A glutamate on the last helix of a putative alcohol dehydrogenase from Bacteroides marks the site studied here, where charged residues border a patch of nonpolar side chains. The binder is an antibody Fv, and the target sequence may be just one domain of the protein.

Target: MDTILLARFQSDYRANLLCSVLKNEGIESFKRNENSATVLAGLPGFEIEVYVFDKDYERAKEIYAEGFPDAAQ

Starting antibody: VH: EVQLVESGGGLVKPGGSLKLSCAASGFTFSDYGMSWVRQSPEKRLEWVATISRVRGRQYYPDSVKGRFTISRDNAKNTLYLQMSSLRSDDTAIYYCTRIDFFFLKFDYWGQGTILTVSS VL: DIVVTQSPKFMSTSAGDRVSITCKARQDTNNFLNWYQQKPGQSPKLLIYRASERNTGVPDRFTGSGSGTDFTLTISSVQSEDVADYFCQQMTLRSSTFGAGTKLELK

Predicted starting complex, target first:
Amino acid sequence: MDTILLARFQSDYRANLLCSVLKNEGIESFKRNENSATVLAGLPGFEIEVYVFDKDYERAKEIYAEGFPDAAQ
Amino acid sequence: EVQLVESGGGLVKPGGSLKLSCAASGFTFSDYGMSWVRQSPEKRLEWVATISRVRGRQYYPDSVKGRFTISRDNAKNTLYLQMSSLRSDDTAIYYCTRIDFFFLKFDYWGQGTILTVSS
Amino acid sequence: DIVVTQSPKFMSTSAGDRVSITCKARQDTNNFLNWYQQKPGQSPKLLIYRASERNTGVPDRFTGSGSGTDFTLTISSVQSEDVADYFCQQMTLRSSTFGAGTKLELK
């Protein structure tokens, strides 16, 4: 598979913010609305997933951790 | 209350070196990236260094790359800027700033410390 | 680095007037465009971030607008305490560039 799940959000705003930061770093990202949160995160209801290409995953993880503190822990 | 207090400015001859400090209080220092921004006598603002919070990555514009080094001591809540090979166009007020990496903004600024580079 | 061009450089206006300051970026900023106010003798203070979000404590008369490459700071009714220099800033994780500034004075 060419893409890897980077992060999950309950907010379209936060997902779009991450995608915008990744775009500024030259990293392509893809959003997916996931109805079955129990498969990916065990969360009820609607969830927004952000994917990146596997070649960008390590850099994208660092960017995510830098701007989204909960992920760094 | 968030406070950032710069110190260490002064008069230096061209080619000289100087180290600036910024004492931080009122927040968890290690949770934030930090930057230095300078303001010229003509009031132009120029970003000169950033250090990230997660891996301590250092970023510089070409105007100072190789001459300036940003560093931090999280145990002392202190940000530093080591400057070398100083030139007259480095004359400025140097501000310490806190970065909110979630929104990409400089949300708090210190009062500044003055560097003058003159013969 | 994304160059930003700010205009006008200088503005003289009357209290109560509506004024606008523009900032143009050479490339799409993904709306990471901020505005700062610097009053005489003070350090800059954040007014607006992400093009249109007011920072805490910023009066409603300050409005940021625009997207992509073209951005505007509007003061809907200028007051005496708004005499300051105003700067736009484009920012990424790795760099930042500031506009050249706009000096706002009252007549």
């Amino acid at each position: 598979m060419d893409t890897i799940l980077l992060a999950r959000f309950q907010s379209d705003y936060r997902a779009n913010l991450l995608c915008s930061v990744l775009k500024n770093e030259g990293i392509e990202s893809f959003k997916r609305n996931e109805n079955s949160a129990t498969v990916l995160a065990g969360l009820p209801g609607f969830e927004i997933e952000v994917y990146v290409f596997d070649k960008d995953y390590e850099r994208a993880k660092e960017i995510y951790a830098e701007g989204f503190p909960d992920a760094a822990q | 209350e968030v406070q950032l207090v710069e110190s260490g400015g002064g008069l230096v001859k061209p080619g000289g070196s100087l180290k600036l400090s910024c004492a931080a209080s009122g927040f968890t220092f290690s949770d934030y990236g930090m930057s230095w921004v300078r303001q010229s006598p003509e009031k132009r603002l120029e970003w000169v260094a950033t250090i990230s919070r997660v891996r301590g990555r250092q970023y510089y514009p070409d105007s100072v790359k190789g001459r300036f080094t940003i560093s931090r001591d999280n145990a002392k809540n202190t940000l530093y800027l080591q400057m070398s090979s100083l030139r007259s166009d480095d004359t400025a007020i140097y501000y310490c700033t806190r970065i909110d990496f979630f929104f990409l903004k400089f949300d708090y600024w210190g009062q500044g410390t003055i560097l003058t580079v003159s013969s | 680095d994304i160059v930003v061009t700010q205009s006008p450089k200088f503005m003289s206006t009357s209290a109560g007037d509506r004024v606008s300051i523009t900032c143009k970026a050479r490339q799409d900023t993904n709306n990471f465009l901020n505005w700062y106010q610097q009053k005489p003798g003070q350090s800059p203070k954040l007014l607006i971030y992400r093009a249109s979000e007011r920072n805490t404590g910023v009066p409603d008369r300050f409005t940021g607008s625009g997207s992509g490459t073209d951005f505007t700071l509007t003061i809907s009714s200028v007051q005496s305490e708004d005499v300051a220099d105003y700067f736009c800033q484009q920012m990424t994780l790795r760099s930042s560039t500031f506009g050249a500034g706009t000096k706002l004075e009252l007549k």

Every structure and binding outcome below is a computational estimate, and none has been measured. Antibody residues carry H: for the heavy chain or L: for the light chain, and unprefixed residues belong to the target. Numbering is sequential along each chain and follows no antibody scheme.

In the starting model, that glutamate, Glu66, meets H:Arg53 and H:Val54 of CDR-H2 and H:Phe101 of CDR-H3. Nearby, H:Arg55 and H:Arg57 form salt bridges with Glu62. H:Phe102 and H:Phe103 cover Leu17, while the light chain lies along the helix from Ser20 to Glu25. Each mutant is built on the best design so far, the incumbent, and compared with it.

## Mutant 1: L:L93E

L:L93E, in CDR-L3, is predicted to weaken binding. The leucine rests against Val21, Ile63 and Glu25, and the mutant yields no reliable model of the complex. A glutamate probably fits poorly because it brings a negative charge to a greasy surface that already has an acidic neighbor. The leucine stays.

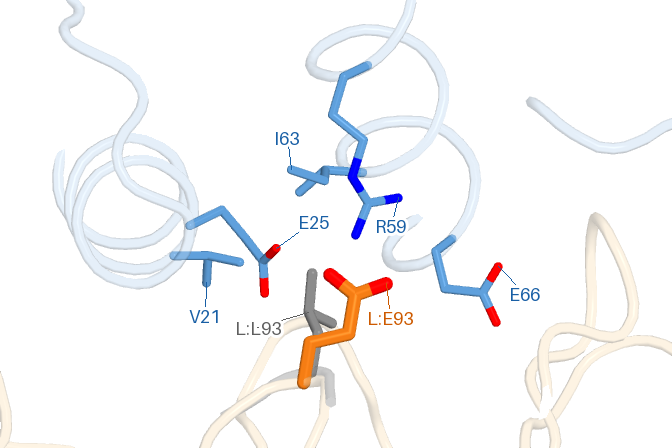
L:L93E near Val21, Glu25 and Ile63, with the old side chain in gray, the new one in orange and target residues in blue. The close-ups each come from a single predicted structure, whose polar contacts are dashed; only those that persist from model to model count as bonds in the text.

## Mutant 2: H:R57Y, L:D28Y and L:N30R

Together, H:R57Y, L:D28Y and L:N30R are predicted to weaken binding greatly. In the incumbent, H:Arg57 pairs with Glu62, while in CDR-L1, L:Asp28 grazes Lys23 and L:Asn30 touches Lys23 and hydrogen-bonds to Asn24. The mutant cannot be placed with confidence. Losing a salt bridge and setting an arginine beside Lys23 could both hurt, but their effects cannot be separated here. All three mutations are dropped.

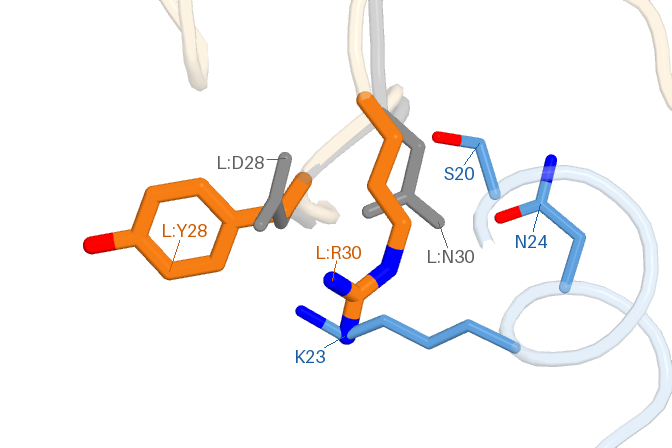
L:N30R and L:D28Y, laid onto the earlier design's pose, with Ser20, Lys23 and Asn24.

## Mutant 3: H:V54H

With H:V54H, binding is predicted to weaken. The valine sits against Ala65 and Glu66, and its backbone hydrogen-bonds to Glu66. No dependable pose emerges for the histidine, whose larger, polar ring may not suit this close approach to the helix. Valine is retained.

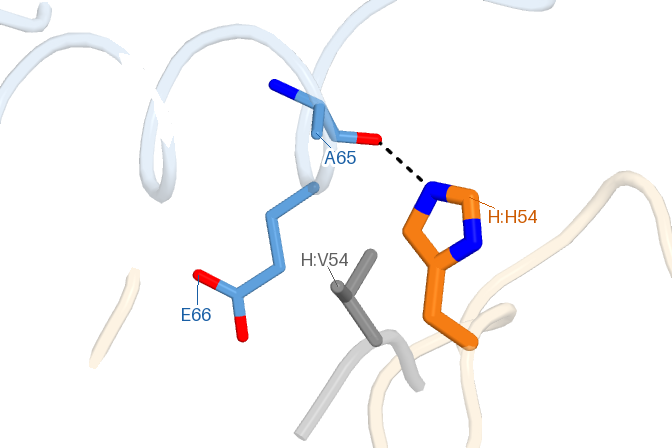
H:V54H beside Ala65 and Glu66.

## Mutant 4: H:F101Y

H:F101Y leaves predicted binding about the same. Both rings lie against Glu66, and the added hydroxyl finds no new partner on the target. With nothing gained, the incumbent stands.

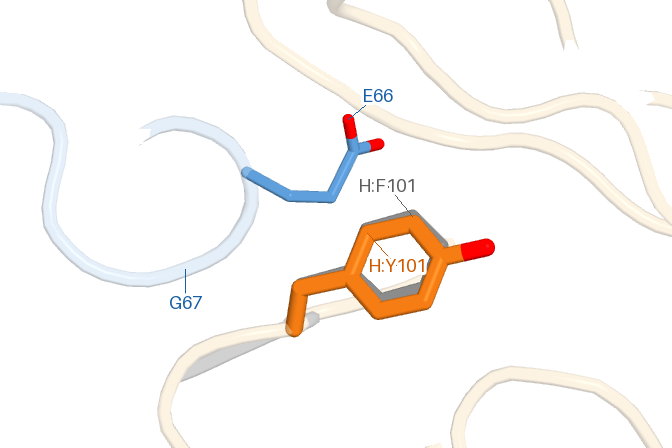
H:F101Y with Glu66 and Gly67.

## Mutant 5: H:V54I

No real change in binding is predicted for H:V54I. Isoleucine reproduces valine's contacts with Ala65 and Glu66, including the backbone hydrogen bond. Both side chains are nonpolar and branch next to the backbone, which likely makes them interchangeable here. The mutation is not adopted.

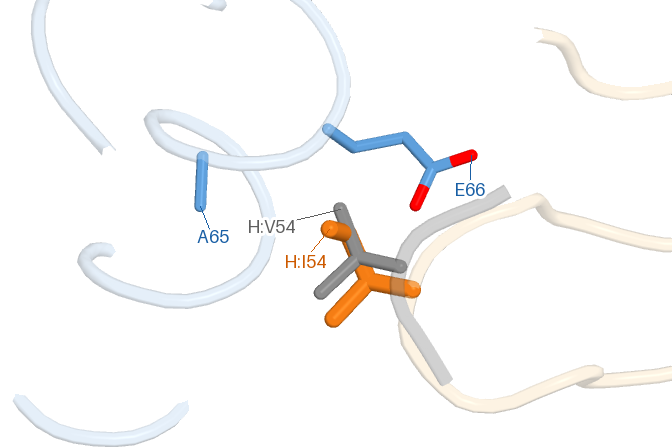
H:V54I next to Ala65 and Glu66.

## Mutant 6: H:R55L, H:F101S and L:T29I

The combination of H:R55L, H:F101S and L:T29I is predicted to be roughly neutral for binding. H:Leu55 still touches Glu62 but cannot form a salt bridge. H:Ser101 stays against Glu66 and adds a hydrogen bond to it, while L:Ile29 loses threonine's faint contact with Asn24. CDR-H2 also gives up some packing on Glu62, Glu66 and Pro69.

The new hydrogen bond may offset these losses, or the lost contacts may simply matter little. The incumbent is unchanged.

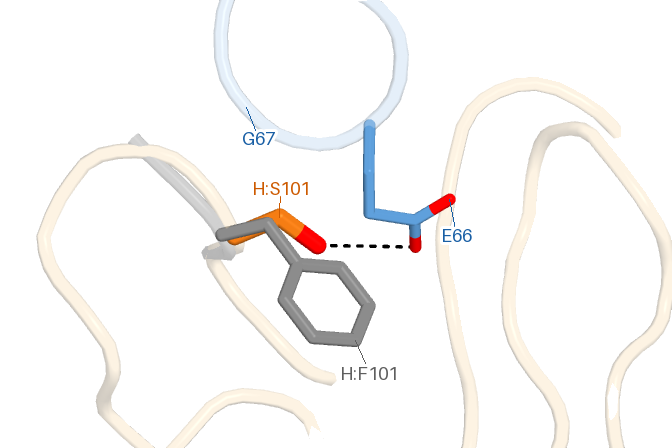
H:F101S with Glu66 and Gly67.

## Mutant 7: H:R57Y

On its own, H:R57Y is predicted to weaken binding. The tyrosine trades arginine's salt bridge and packing with Glu62 for a hydrogen bond. H:Ser52 gains a hydrogen bond to Glu66, but H:Arg55 no longer packs against Glu62.

Removing the positive charge should relieve repulsion from the target's Arg59, yet the charge pair with Glu62 seems to be worth more. H:Arg57 is kept.

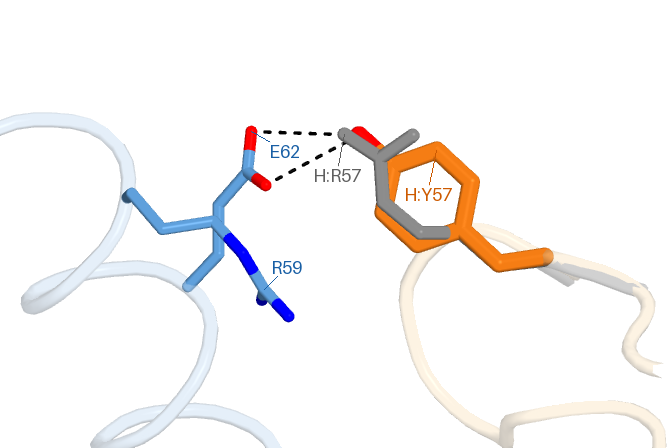
H:R57Y near Arg59 and Glu62.

## Mutant 8: H:V54S

Binding is predicted to weaken with H:V54S, and the complex has no trustworthy pose. Serine is small, so excess bulk cannot be the trouble. More likely, it lacks the nonpolar surface that valine lays against Ala65 and Glu66. It is discarded.

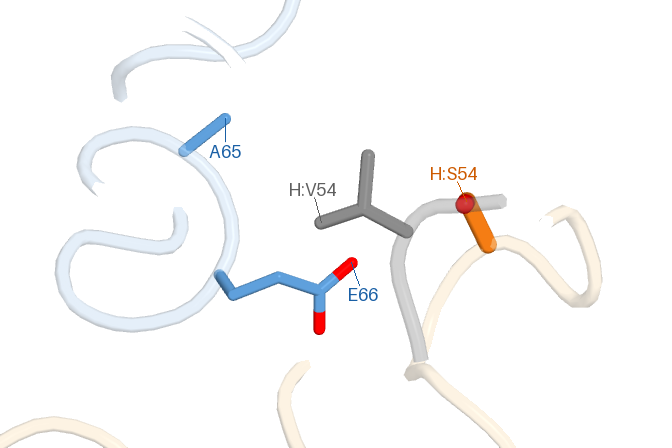
H:V54S alongside Ala65 and Glu66.

## Mutant 9: H:V54N

H:V54N is predicted to weaken binding and leaves the pose uncertain. Histidine, serine and asparagine differ in size but are all polar, whereas isoleucine is tolerated. The pattern suggests that, in this incumbent, H:54 needs a nonpolar side chain against the helix. Valine remains.

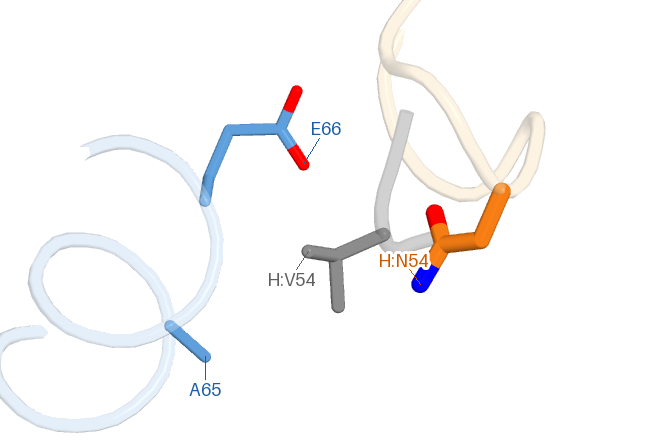
H:V54N with Ala65 and Glu66.

## Mutant 10: H:R57N, H:Y59T and L:T29I

Weaker binding is predicted when H:R57N, H:Y59T and L:T29I are combined. In the incumbent, H:Tyr59 only brushes the target's Arg59, as L:Thr29 does Asn24, while H:Arg57 holds Glu62. The mutant gives no convincing pose. Loss of that salt bridge would agree with the H:R57Y result, though the other mutations may contribute. None is kept.

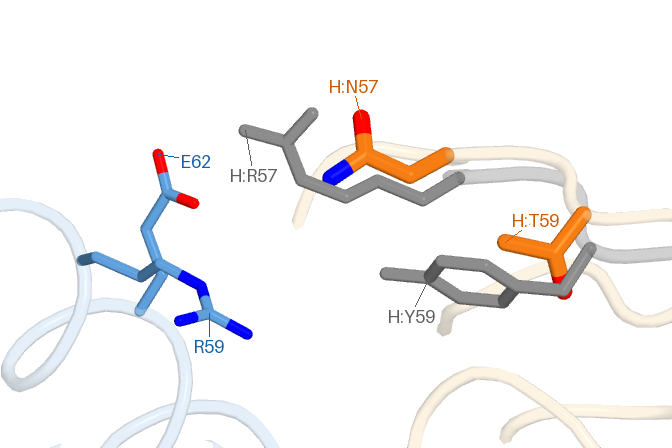
H:R57N and H:Y59T near the target's Arg59 and Glu62.

## Mutant 11: H:G33R

H:G33R, in CDR-H1, is predicted to strengthen binding. Glycine has no side chain and makes no lasting contact, whereas arginine reaches Glu66, lies against it and forms a salt bridge. H:Phe101 also gains contacts with Val21, Ile63 and Gly67. In exchange, H:Arg53 loses its hydrogen bond to the Ala65 backbone, and H:Val54 lets go of Ala65 and its hydrogen bond to Glu66.

Glu66 previously had close neighbors but no salt bridge. Supplying one, along with fuller nonpolar packing by H:Phe101, probably outweighs the losses. This mutant becomes the incumbent.

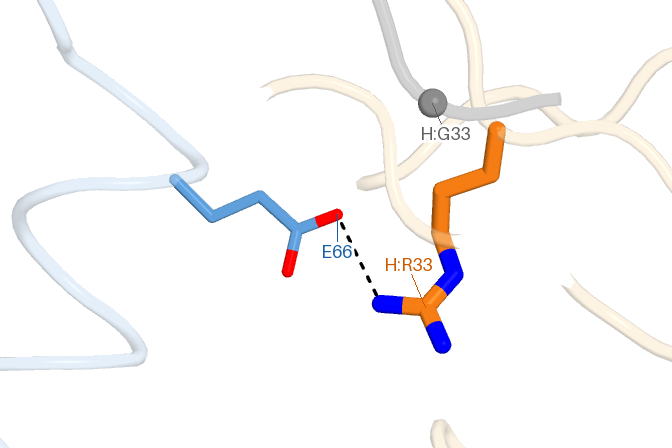
H:G33R with Glu66.

## Mutant 12: H:F106D

Binding is predicted to strengthen with H:F106D, at the base of CDR-H3. Neither side chain makes steady contact with the target. Elsewhere, H:Leu104 comes to rest on Asn24, and the backbone hydrogen bond of L:Leu93 moves from Glu25 to Asn24.

The aspartate may alter how the loop sits against the light chain, but the contacts do not establish a cause. It joins H:Arg33 in the new incumbent.

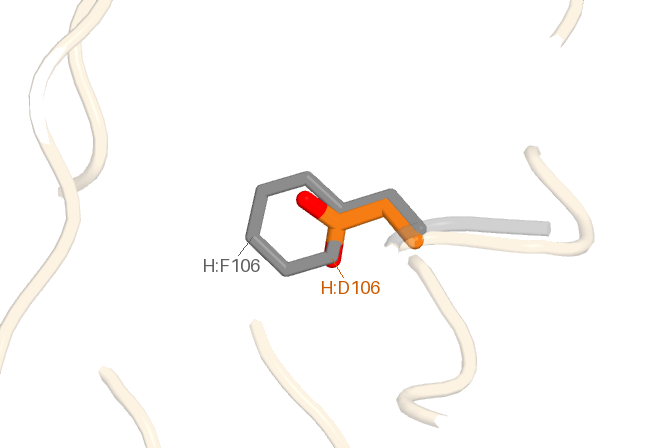
H:F106D, with no target residue close enough to be drawn.

## Mutant 13: H:V54R, L:F32L and L:L93V

H:V54R, L:F32L and L:L93V together are predicted to weaken binding sharply. H:Val54 no longer has a steady contact in the incumbent, and its replacement reaches Pro69. L:Leu32 keeps the phenylalanine's contact with Asn24 but loses Ser20. L:Val93 loses Val21 and Ile63, and its backbone hydrogen bond returns to Glu25.

H:Arg57 gains packing on Glu62, while H:Leu104 and the L:Met91 backbone both release Asn24. Uncovering Val21 and Ile63 is a plausible cost, although no single mutation can be blamed. The set is rejected.

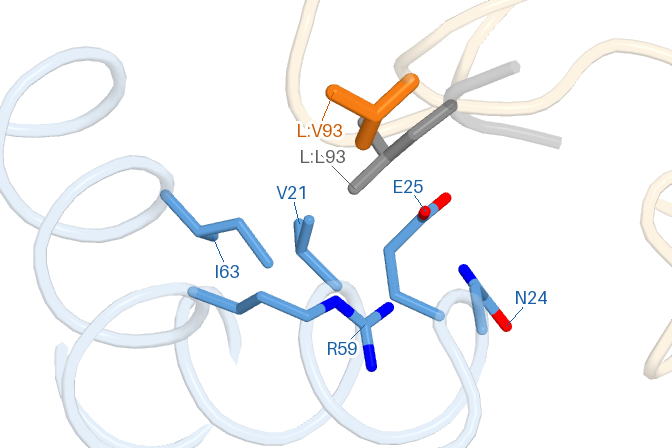
L:L93V with Val21, Asn24, Glu25 and Ile63.

## Mutant 14: L:L93W

A large weakening of binding is predicted for L:L93W. Tryptophan keeps leucine's contacts with Val21, Glu25 and Ile63 and extends to Glu66, and H:Arg53 regains its bond to the Ala65 backbone. However, the backbone hydrogen bond at L:93 shifts from Asn24 to Glu25, and H:Leu104 leaves Asn24.

Touching more of the target does not ensure a better fit, and the large ring may crowd this spot. Given the glutamate and valine mutants, L:93 appears to need both leucine's size and its nonpolar character. The incumbent holds.

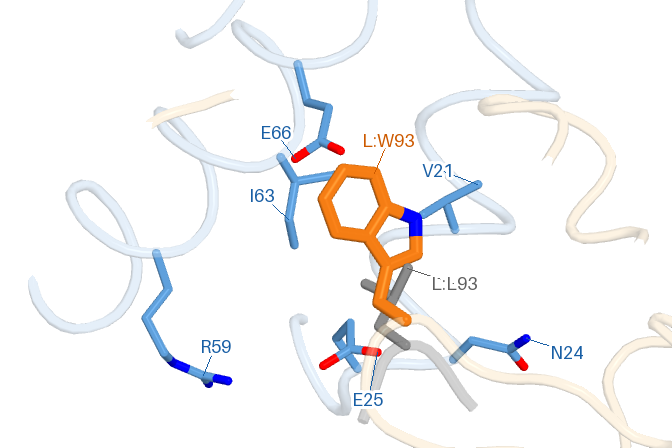
L:L93W among Val21, Glu25, Ile63 and Glu66.

## Mutant 15: L:F32I

Predicted binding barely moves with L:F32I, in CDR-L1. Isoleucine stays on Asn24 but loses Ser20. L:Asn30 gains a hydrogen bond to Asn24, while H:Leu104, L:Met91 and L:Leu93 lose their links to it, the last bonding to Glu25 instead.

The ring at L:32 therefore seems dispensable. Similar losses around Asn24 occur in the previous two mutants, so they are unlikely to explain those large drops alone. Phenylalanine stays.

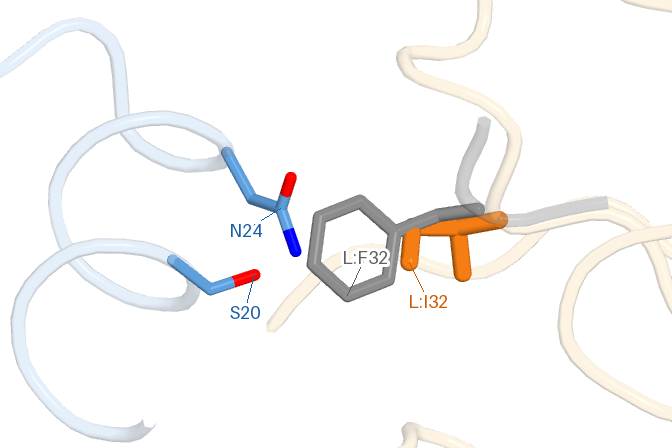
L:F32I beside Ser20 and Asn24.

## Mutant 16: H:S52T, L:L33I and L:M91Q

Combining H:S52T, L:L33I and L:M91Q is predicted to strengthen binding. In CDR-H2, threonine packs against Glu66, which serine only skims. L:33 has no steady target contact before or after, and L:Gln91 keeps methionine's backbone hydrogen bond to Asn24. The L:Thr29 backbone gains a bond to Asn24 and L:Phe32 reaches Val21, while H:Leu104 leaves Asn24.

Threonine's extra methyl group may fill space beside Glu66, and the light-chain mutations may reseat their loops. The credit cannot be divided, and all three pass into the new incumbent.

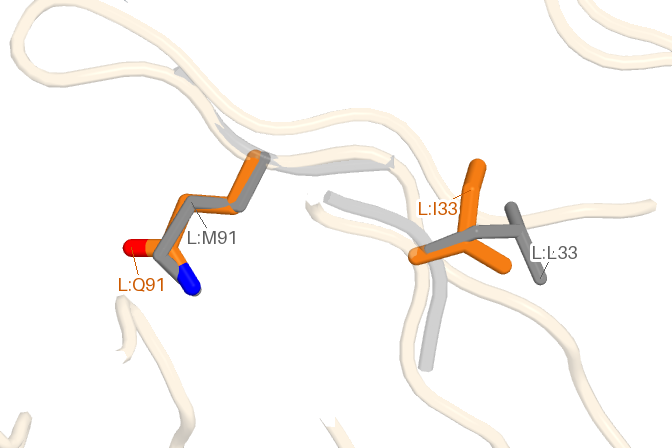
L:M91Q and L:L33I, with no target residue near enough to be drawn.

## Mutant 17: L:N30L

L:N30L is predicted to weaken binding. In the incumbent, the asparagine touches Lys23 and hydrogen-bonds to the Ser20 backbone. Leucine keeps only the Lys23 contact. The link from L:Thr29 to Asn24 also disappears, as does packing by L:Phe32 on Val21 and H:Arg33 on Glu66, although H:Arg53 and H:Val54 recover contacts around Ala65 and Glu66.

Leucine is close to asparagine in size but has no polar side-chain group, so the amide probably helps hold CDR-L1 against the helix. Asparagine is retained.

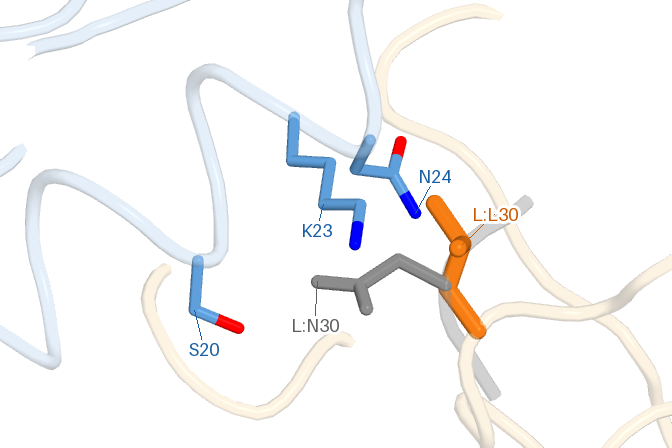
L:N30L with Ser20, Lys23 and Asn24.

## The resulting design

Mutant 16 is the best design overall, carrying H:G33R, H:S52T, H:F106D, L:L33I and L:M91Q. It is predicted to bind far more strongly than the starting antibody, though its modelled interface is only moderately certain.

Final antibody: VH: EVQLVESGGGLVKPGGSLKLSCAASGFTFSDYRMSWVRQSPEKRLEWVATITRVRGRQYYPDSVKGRFTISRDNAKNTLYLQMSSLRSDDTAIYYCTRIDFFFLKDDYWGQGTILTVSS VL: DIVVTQSPKFMSTSAGDRVSITCKARQDTNNFINWYQQKPGQSPKLLIYRASERNTGVPDRFTGSGSGTDFTLTISSVQSEDVADYFCQQQTLRSSTFGAGTKLELK

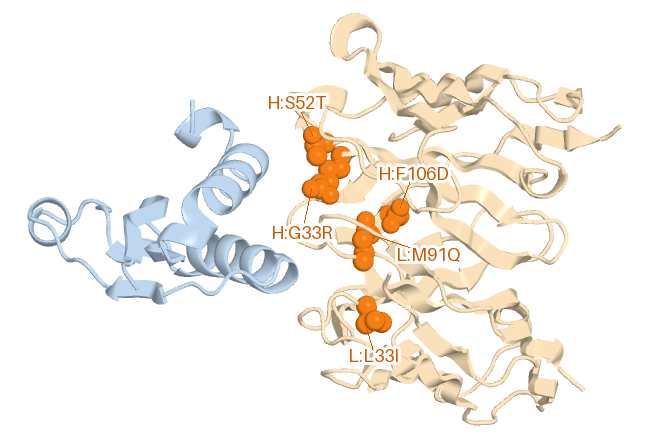
The whole final complex, with the target in pale blue, the antibody in pale orange and side chains that differ from the start as orange spheres.

## What this target wants

The predictions favor positive charges facing the target's glutamates. H:Arg33 on Glu66 has the most direct support, and H:Arg57 on Glu62 is preferred despite the nearby Arg59. L:Arg94 pairs with Glu25, though it is never varied.

For the nonpolar patch, the predictions favor leucine at L:93, covering Val21 and Ile63. H:Phe101, H:Phe102 and H:Phe103 spread over these residues and Leu17, Gly67 and Phe68. Only H:101 of those three is varied, and it tolerates tyrosine in the starting design.

Along Ser20 to Asn24, the models favor a hydrogen-bonding asparagine at L:30, supported by light-chain backbone bonds to Asn24, while L:32 accepts phenylalanine or isoleucine. Aspartate at H:106 is favored without steady target contact, and H:Thr52, L:Ile33 and L:Gln91 are supported only as a group.

The predictions argue against an acidic or bulky residue at L:93, removing the charge at H:57, leucine at L:30, and polar side chains at H:54 when it lies against Ala65 and Glu66.